Target, a DUF5082 domain-containing protein from Mesobacillus: MELKLAEELERKAKRQKLLMQIQILEGYRRNVRQALERLEDGKTIYRAAHASYTPSWQGETRQAYEQMASELNGAGNRSYTVGNDLMNAISGEIRRLQDKADALR

Starting antibody Fv: VH: EVKLVESGGDLVKPGGSLKLSCAASGFRFSLYDMSWVRQTPDKRLEWVATIDNGGGYTYYPDSVKGRFTISRDNAKNTLYLQMSSLKSEDTAMYYCAREDPDSSNGLGYWGQGTTVTVSS VL: DIELTQSPSSLTVTAGEKVTMSCKSSQSLYSDTYKNNGLTWYQQKPGQPPKLLIYWASTRHSGVPDRFTGSGSGRDFTLTISSVQAEDLAVYYCQNPDQDPSTFGAGTKLELK

This is the structural model for those sequences.
């Protein structure tokens, strides 16, 4: 009887630790998403300024500007792709921990 | 502006199948988990399915597990719900929903719904 | 499964009155990790989908008027409307959004005289 109670308390404690780890990872995933949304907001502002400004701009420096704008867009797209992959990896770990927690119910 | 538009609701007989669609716009669809929630004729709300942003992980309550499949096409900004072995209990308004970025799994954005009626 | 019991099932009040409604959970919704409670409130006006109103028990969603207040912890939660307006005619639902399976209360219907 006392040994069974001790085993039950240990099982519940293990499960609680797993549930806490899941909550931490959920928060991290939300933070990654928020960072990616801020990146997209910045790109939207930049694209609007670019479209408004460049039709009236002339000269040699415009070509350099266009190239830097293209490079910035590429870097943003790569960061977005990596961020999505990170969110996906976090989801995989959450699923793995959830399966372990369910096994301890 | 976040916009979710469901379609595909119909009248079907018990044991039948139906596929619902939800067209998403106004946000980066691939960053968000998406859910289906249904409202039965008695106005009760019931969570039906959730899919993660990449489509690799799906979650269901026991009441629909094995009968319903949630999926997404991130290239088309579209969420799906494939329903099979339909029962009269599945009669409901089906909503497509997205989590709010500031909340913990709260559903900040909902479509107008599509009606599924399962009747002999 | 976590059961959410909402009471009363309906309320009829006069505009300008203070309204309080209850959501009671069969298990604690307190998260030690977040130091907060995973309880969400929705408002559903006639002919419309639900709208997110309150999350984390007491945090108002963007655009929600100050007259809406969520409170409570553990198993007992309250939604209060300090001065009801005509536009608040709706059914109010609470939700356990985080714990598997996610569940909703049966709703409290708010009607105006």
């Amino acid at each position: 009887m006392e040994l069974k109670l001790a085993e039950e308390l240990e099982r519940k404690a293990k499960r609680q630790k797993l549930l806490m780890q899941i909550q931490i990872l959920e928060g991290y995933r939300r933070n990654v998403r928020q960072a990616l949304e801020r990146l997209e907001d910045g790109k939207t502002i930049y694209r609007a300024a670019h479209a408004s400004y460049t039709p009236s701009w002339q000269g040699e420096t415009r070509q350099a500007y266009e190239q830097m704008a293209s490079e910035l867009n590429g870097a943003g797209n790569r960061s977005y792709t990596v961020g999505n992959d990170l969110m996906n990896a976090i989801s995989g770990e959450i699923r793995r921990l959830q399966d372990k927690a369910d096994a301890l119910r | 502006e976040v916009k979710l538009v469901e379609s595909g609701g119909d009248l079907v007989k018990p044991g039948g199948s139906l596929k619902l669609s939800c067209a998403a716009s106004g946000f980066r669809f691939s960053l968000y988990d998406m859910s289906w929630v249904r409202q039965t004729p008695d106005k009760r709300l019931e969570w039906v399915a959730t899919i993660d942003n990449g489509g690799g992980y799906t979650y269901y309550p026991d009441s629909v597990k094995g009968r319903f499949t949630i999926s997404r096409d991130n290239a088309k900004n579209t969420l799906y719900l494939q329903m099979s072995s339909l029962k009269s209990e599945d009669t409901a308004m089906y909503y497509c929903a997205r989590e709010d970025p500031d909340s913990s799994n709260g559903l900040g954005y909902w479509g107008q719904g599509t009606t599924v009626t399962v009747s002999s | 499964d976590i059961e959410l019991t909402q009471s009363p099932s309906s309320l009829t009040v006069t505009a300008g009155e203070k309204v309080t409604m209850s959501c009671k959970s069969s298990q604690s919704l307190y998260s030690d990790t977040y130091k907060n409670n995973g309880l969400t409130w929705y408002q559903q006006k006639p002919g419309q989908p639900p709208k997110l109103l309150i999350y984390w028990a007491s945090t108002r969603h963007s655009g929600v008027p100050d007259r809406f207040t969520g409170s409570g912890s553990g198993r007992d939660f309250t939604l209060t409307i300090s001065s009801v307006q005509a536009e608040d005619l709706a059914v109010y639902y609470c939700q356990n959004p985080d714990q598997d399976p996610s569940t909703f209360g049966a709703g409290t219907k708010l009607e105006l005289k």

The site is helical and rich in charge. The heavy chain meets target Arg29, Arg33, Glu37 and Glu40 and a second stretch from Tyr80 to Arg95, while light-chain CDR-L1 reaches target Gln23 and Arg30. Numbering is sequential along each chain.

All structures and binding outcomes here are computed predictions, not measurements. Each trial modifies the reference, the best design so far.

## Trial 1

Heavy-chain p.Leu31Ile accompanies heavy-chain p.Ser104Asn. Leu31 packs against target Arg33, Leu36, Glu37 and Tyr80, with a backbone hydrogen bond to Arg33; Ser104 grazes target Arg30.

With these substitutions, the binder is predicted to hold the target about as firmly as before. Ile31 keeps only the Arg33 and Leu36 packing, and Asn104 stays peripheral, suggesting some latitude at both positions. The reference stands.

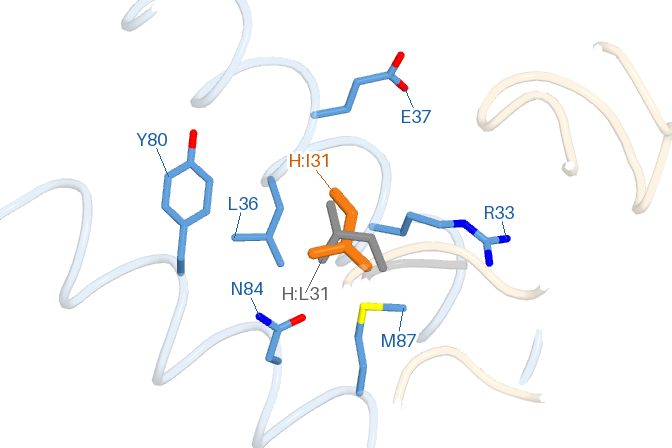
Heavy-chain p.Leu31Ile near target Arg33, Leu36, Glu37 and Tyr80, with the old side chain gray, the new one orange and target residues blue. Here and below, any dashes link polar atoms that lie close in one sampled model; the description keeps to bonds found in a majority of the models.

## Trial 2

Light-chain p.Ser31Asn and p.Thr33Ser replace residues that hydrogen-bond to target Gln23, against which Thr33 also packs.

The pair yields a binder expected to grip about as firmly as the reference, which stays. Asn31 has no steady contact, but Ser33 bonds to Gln23 through its backbone. Light-chain Tyr34 gains a hydrogen bond to target Glu26, perhaps offsetting the losses.

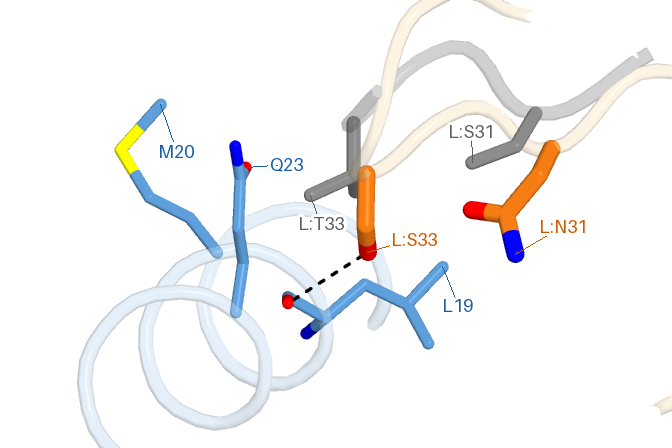
Light-chain p.Ser31Asn and p.Thr33Ser near target Leu19, Met20 and Gln23, with the old binder laid onto the new pose.

## Trial 3

Light-chain p.Thr33Ile removes the hydroxyl beside target Gln23, and light-chain p.Pro101Ser changes a residue without steady target contact.

With both in place, modelled engagement is worse than the reference's, and neither is kept. No reliable pose emerges. The lost hydrogen bond or a loosened CDR-L3 could be responsible.

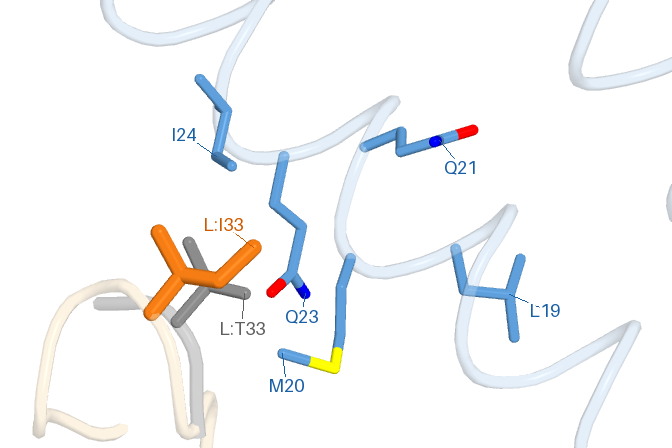
Light-chain p.Thr33Ile near target Leu19, Met20 and Gln23.

## Trial 4

Heavy-chain p.Asp33Trp and p.Glu99Tyr replace acids that form salt bridges with target Arg29 and Arg33, respectively.

The binder is predicted to hold the target less firmly, so the reference stands. Its placement is uncertain, but bulky neutral rings probably compensate poorly for carboxylates facing arginines.

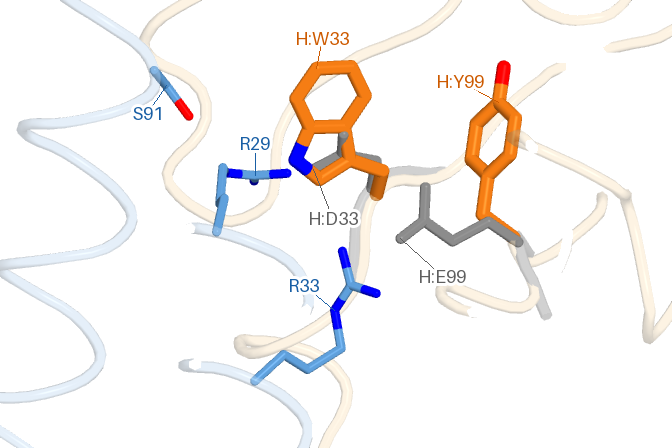
Heavy-chain p.Asp33Trp and p.Glu99Tyr near target Arg29 and Arg33, with the variant laid onto the earlier pose.

## Trial 5

Heavy-chain p.Asn53His and p.Ser104Lys join light-chain p.Tyr34Phe. Asn53 hydrogen-bonds to target Arg29 and Asn84 and packs on Met87. Ser104 brushes target Arg30, while Tyr34 bonds to Arg30 and the Gln23 backbone.

These substitutions yield a firmer predicted grip, and the variant becomes the reference. The pose shifts: His53 packs against target Met87 and Asn88 and hydrogen-bonds to Asn88 and Ser91. Phe34 rests on target Glu26, which Lys104 just reaches.

Salt bridges form from heavy-chain Asp52 to target Arg95 and from light-chain Asp32 to target Arg15, while heavy-chain Asp33 loses Arg29. The gain may come from this reseating, with no single substitution isolated.

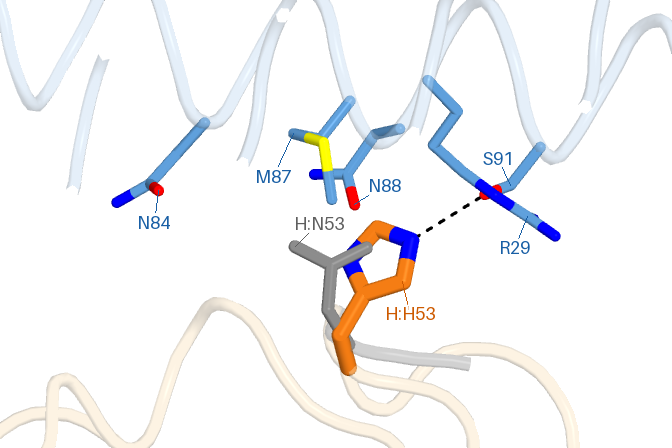
Heavy-chain p.Asn53His near target Arg29, Asn84, Met87, Asn88 and Ser91.

## Trial 6

Light-chain p.Asp32Glu lengthens the acid paired with target Arg15. Light-chain p.Gly38Ser alters a position with no stable contact.

With both in place, predicted engagement improves, making this the reference. Glu32 keeps the salt bridge and packs on target Leu19, plausibly thanks to its extra methylene. Light-chain Thr33 moves from Leu19 to target Ile22 and Gln23, and heavy-chain Tyr59 gains a hydrogen bond to target Arg95. Ser38 remains off the target but might influence the loop.

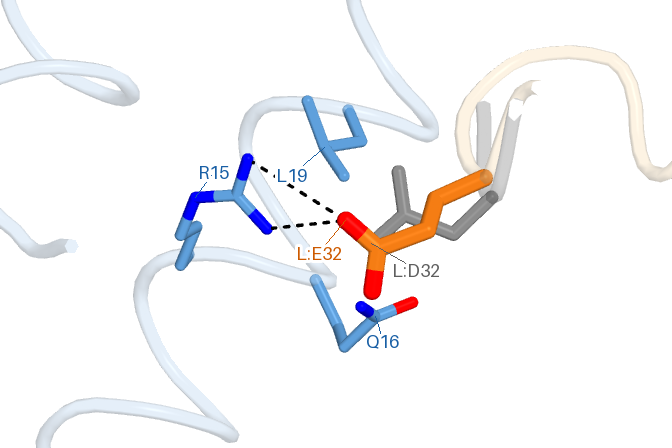
Light-chain p.Asp32Glu near target Arg15, Gln16 and Leu19.

## Trial 7

Heavy-chain p.Ser30Pro and p.Asp102Tyr change residues that lightly touch the target, Ser30 at Tyr80 and Asn84, Asp102 at Arg30.

The binder is expected to hold far less firmly and is set aside. No dependable pose is found. Proline may distort CDR-H1, or tyrosine may remove useful charge near Arg30.

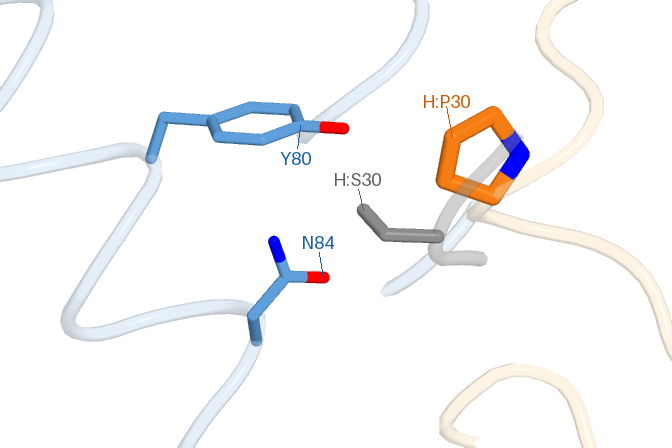
Heavy-chain p.Ser30Pro near target Tyr80 and Asn84.

## Trial 8

Heavy-chain p.Tyr32Arg is paired with heavy-chain p.Tyr59Leu. Tyr32 packs against target Arg33 and Glu37 and hydrogen-bonds to the latter; Tyr59 bonds to target Arg95.

The pair yields a much weaker predicted grip, and the reference stays. The complex cannot be modelled confidently. Both positions lose a ring and a hydroxyl, either of which may matter.

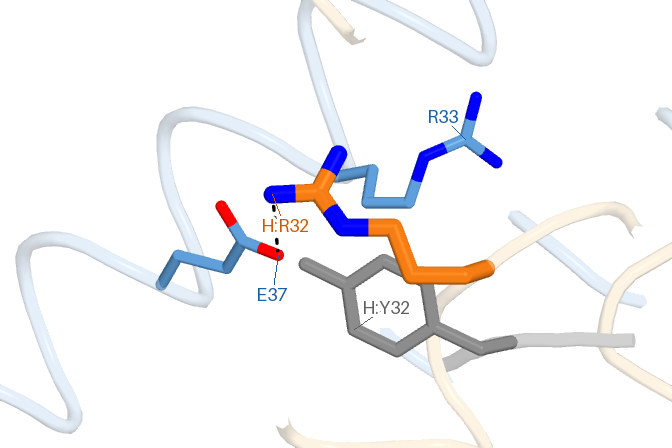
Heavy-chain p.Tyr32Arg near target Arg33 and Glu37.

## Trial 9

Heavy-chain p.Tyr32Met puts a flexible chain where the ring meets target Arg33 and Glu37. Heavy-chain p.Gly54Arg enlarges a residue that skims target Asn88.

With both in place, modelled engagement is far worse, and they are dropped. The pose is unresolved. Methionine cannot reproduce tyrosine's hydrogen bond, and arginine may crowd the CDR-H2 turn.

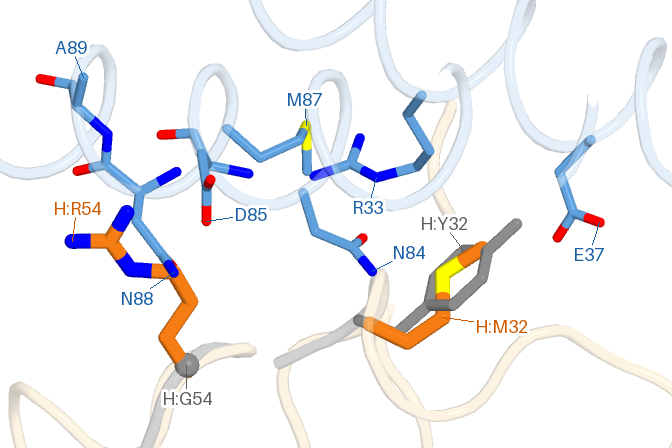
Heavy-chain p.Tyr32Met and p.Gly54Arg near target Arg33, Glu37 and Asn88, with the variant laid onto the earlier pose.

## Trial 10

Heavy-chain p.Leu31Phe and p.Tyr59Lys replace the leucine against target Arg33, Leu36 and Glu37 and the tyrosine bonded to target Arg95.

The binder is predicted to hold less firmly, leaving the reference unchanged. Phe31 retains leucine's contacts and adds target Tyr80, Asn84 and Met87, but Lys59 has no lasting contact. Losing the Arg95 bond and bringing like charges together may outweigh the broader packing.

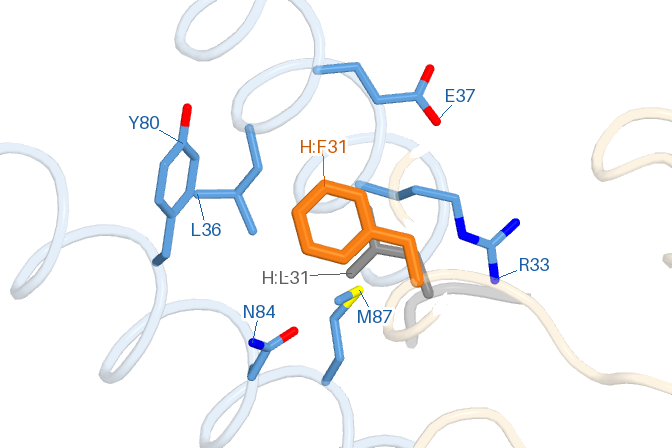
Heavy-chain p.Leu31Phe near target Arg33, Leu36, Glu37, Tyr80, Asn84 and Met87.

## Trial 11

Heavy-chain p.His53Ser shortens the residue engaging target Met87, Asn88 and Ser91. Heavy-chain p.Tyr57Arg replaces a ring lying against target Arg95.

Together they yield a far weaker computed grip and are not kept. Ser53 hardly reaches the target. Arg57 still packs on Arg95 and forms a salt bridge with target Asp99, but heavy-chain Asp52 loses its bridge to Arg95. The new ion pair apparently cannot repay these losses.

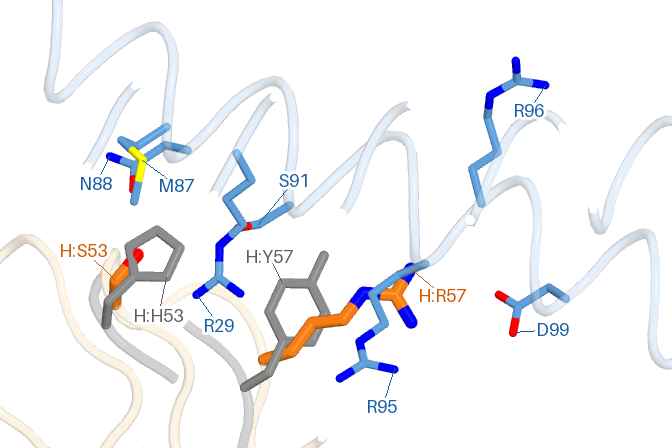
Heavy-chain p.His53Ser and p.Tyr57Arg near target Met87, Asn88, Ser91, Arg95 and Asp99.

## Trial 12

Heavy-chain p.Gly54Leu adds bulk beside target Asn88, and heavy-chain p.Tyr57Gly removes the ring packed against target Arg95.

With both in place, predicted engagement falls far below the reference's, and the variant is discarded. No pose is trustworthy, though crowding at 54 or lost packing at 57 would fit the earlier trials.

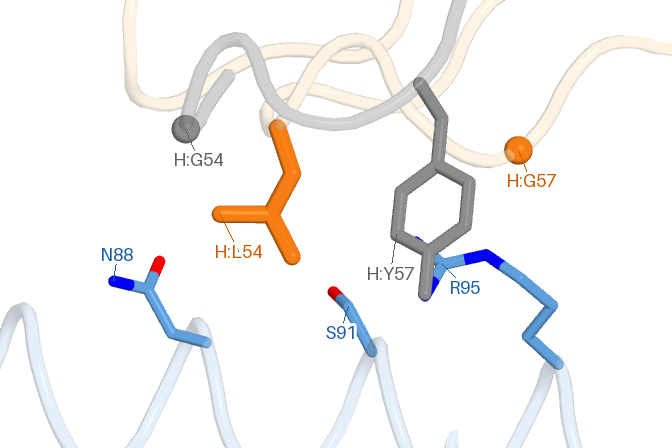
Heavy-chain p.Gly54Leu and p.Tyr57Gly near target Asn88, Ser91 and Arg95.

## Trial 13

Heavy-chain p.Tyr32Glu and p.Tyr59Asp put acids where tyrosines contact target Arg33 and Glu37, and target Arg95, respectively.

The binder is expected to hold much less firmly, so the reference stands. Its orientation is uncertain. Despite the nearby arginines, charge alone seems a poor replacement for these rings, and Glu32 may also repel Glu37.

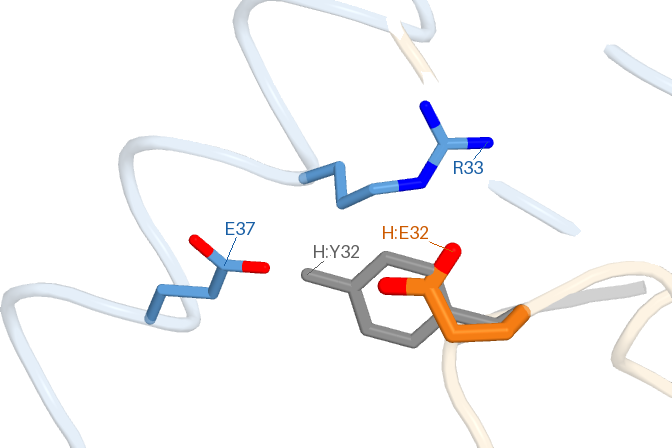
Heavy-chain p.Tyr32Glu near target Arg33 and Glu37.

## Trial 14

Heavy-chain p.Arg28Tyr accompanies heavy-chain p.Tyr32Glu. Arg28 packs on target Glu37, Glu40 and Tyr80, with a salt bridge to Glu40 and a hydrogen bond to Tyr80. Tyr32 contacts target Arg33 and Glu37.

The pair yields a far weaker predicted grip and is dropped. No convincing pose appears. Every variant lacking Tyr32 has fared this way, which implicates that loss, although it never occurs alone.

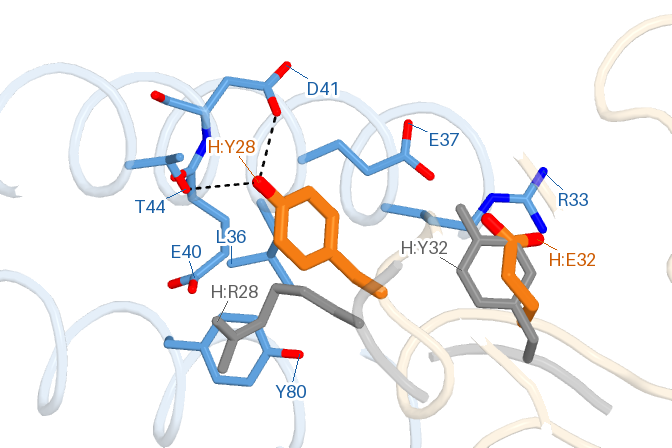
Heavy-chain p.Arg28Tyr and p.Tyr32Glu near target Arg33, Glu37, Glu40 and Tyr80.

## Trial 15

Heavy-chain p.Arg28Thr shortens the residue contacting target Glu37, Glu40 and Tyr80. Light-chain p.Asn37Asp adds charge at a position without steady contact.

With both in place, modelled engagement is better, and this becomes the reference. Thr28 gives up the salt bridge but hydrogen-bonds to Glu37 through both backbone and side chain, still packing on Glu40. Heavy-chain Asp102 gains a salt bridge to target Arg30. These bonds may explain the gain, though Asp37, still without direct contact, could contribute electrostatically.

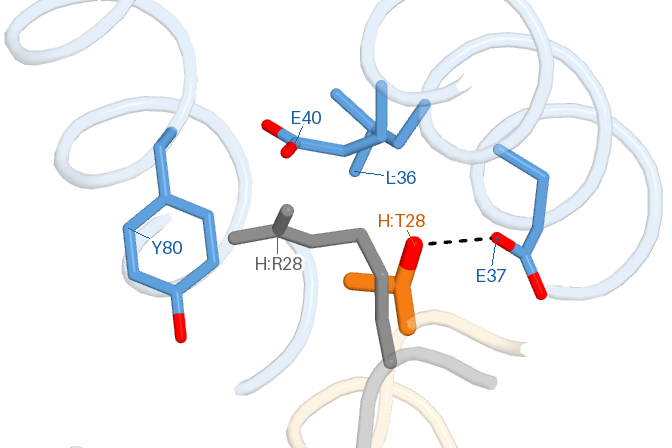
Heavy-chain p.Arg28Thr near target Leu36, Glu37, Glu40 and Tyr80.

## The resulting design

The best design comes from trial 15: VH: EVKLVESGGDLVKPGGSLKLSCAASGFTFSLYDMSWVRQTPDKRLEWVATIDHGGGYTYYPDSVKGRFTISRDNAKNTLYLQMSSLKSEDTAMYYCAREDPDSKNGLGYWGQGTTVTVSS VL: DIELTQSPSSLTVTAGEKVTMSCKSSQSLYSETFKNDSLTWYQQKPGQPPKLLIYWASTRHSGVPDRFTGSGSGRDFTLTISSVQAEDLAVYYCQNPDQDPSTFGAGTKLELK

It carries heavy-chain p.Arg28Thr, p.Asn53His and p.Ser104Lys, and light-chain p.Asp32Glu, p.Tyr34Phe, p.Asn37Asp and p.Gly38Ser. It is predicted to bind far better than the start, with moderate confidence in the interface.

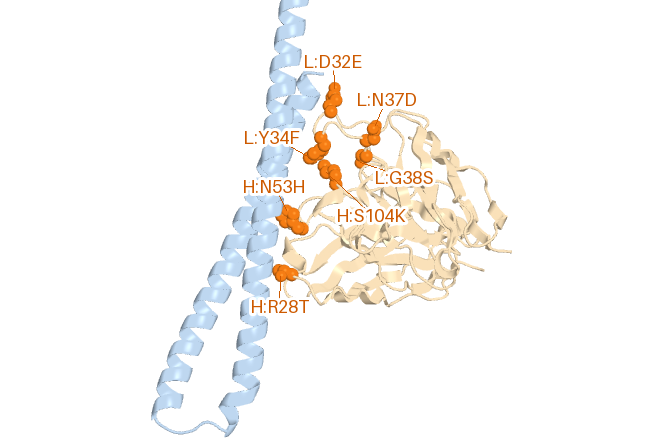
The final complex, with the target pale blue, the binder pale orange and side chains that differ from the start as orange spheres.

## What the target wants

The predictions favor acids facing the target's arginines: heavy-chain Asp52 at Arg95, Glu99 at Arg33 and Asp102 at Arg30, and light-chain Glu32 at Arg15.

They also favor side chains that both pack and hydrogen-bond: heavy-chain Thr28 and Tyr32 at target Glu37, and His53 at target Met87, Asn88 and Ser91. Heavy-chain Tyr57 and Tyr59 suit target Arg95, Ser30 bonds to target Tyr80 and Asn84, and Leu31 covers target Leu36. Light-chain Thr33 and Phe34 supply packing along target Ile22, Gln23 and Glu26.

Since substitutions always came in groups, the cautions are inferences. On the heavy chain, the predictions argue against replacing tyrosines 32, 57 and 59, enlarging Gly54, shrinking His53, placing proline at 30, or trading arginine-facing acids for aromatic rings.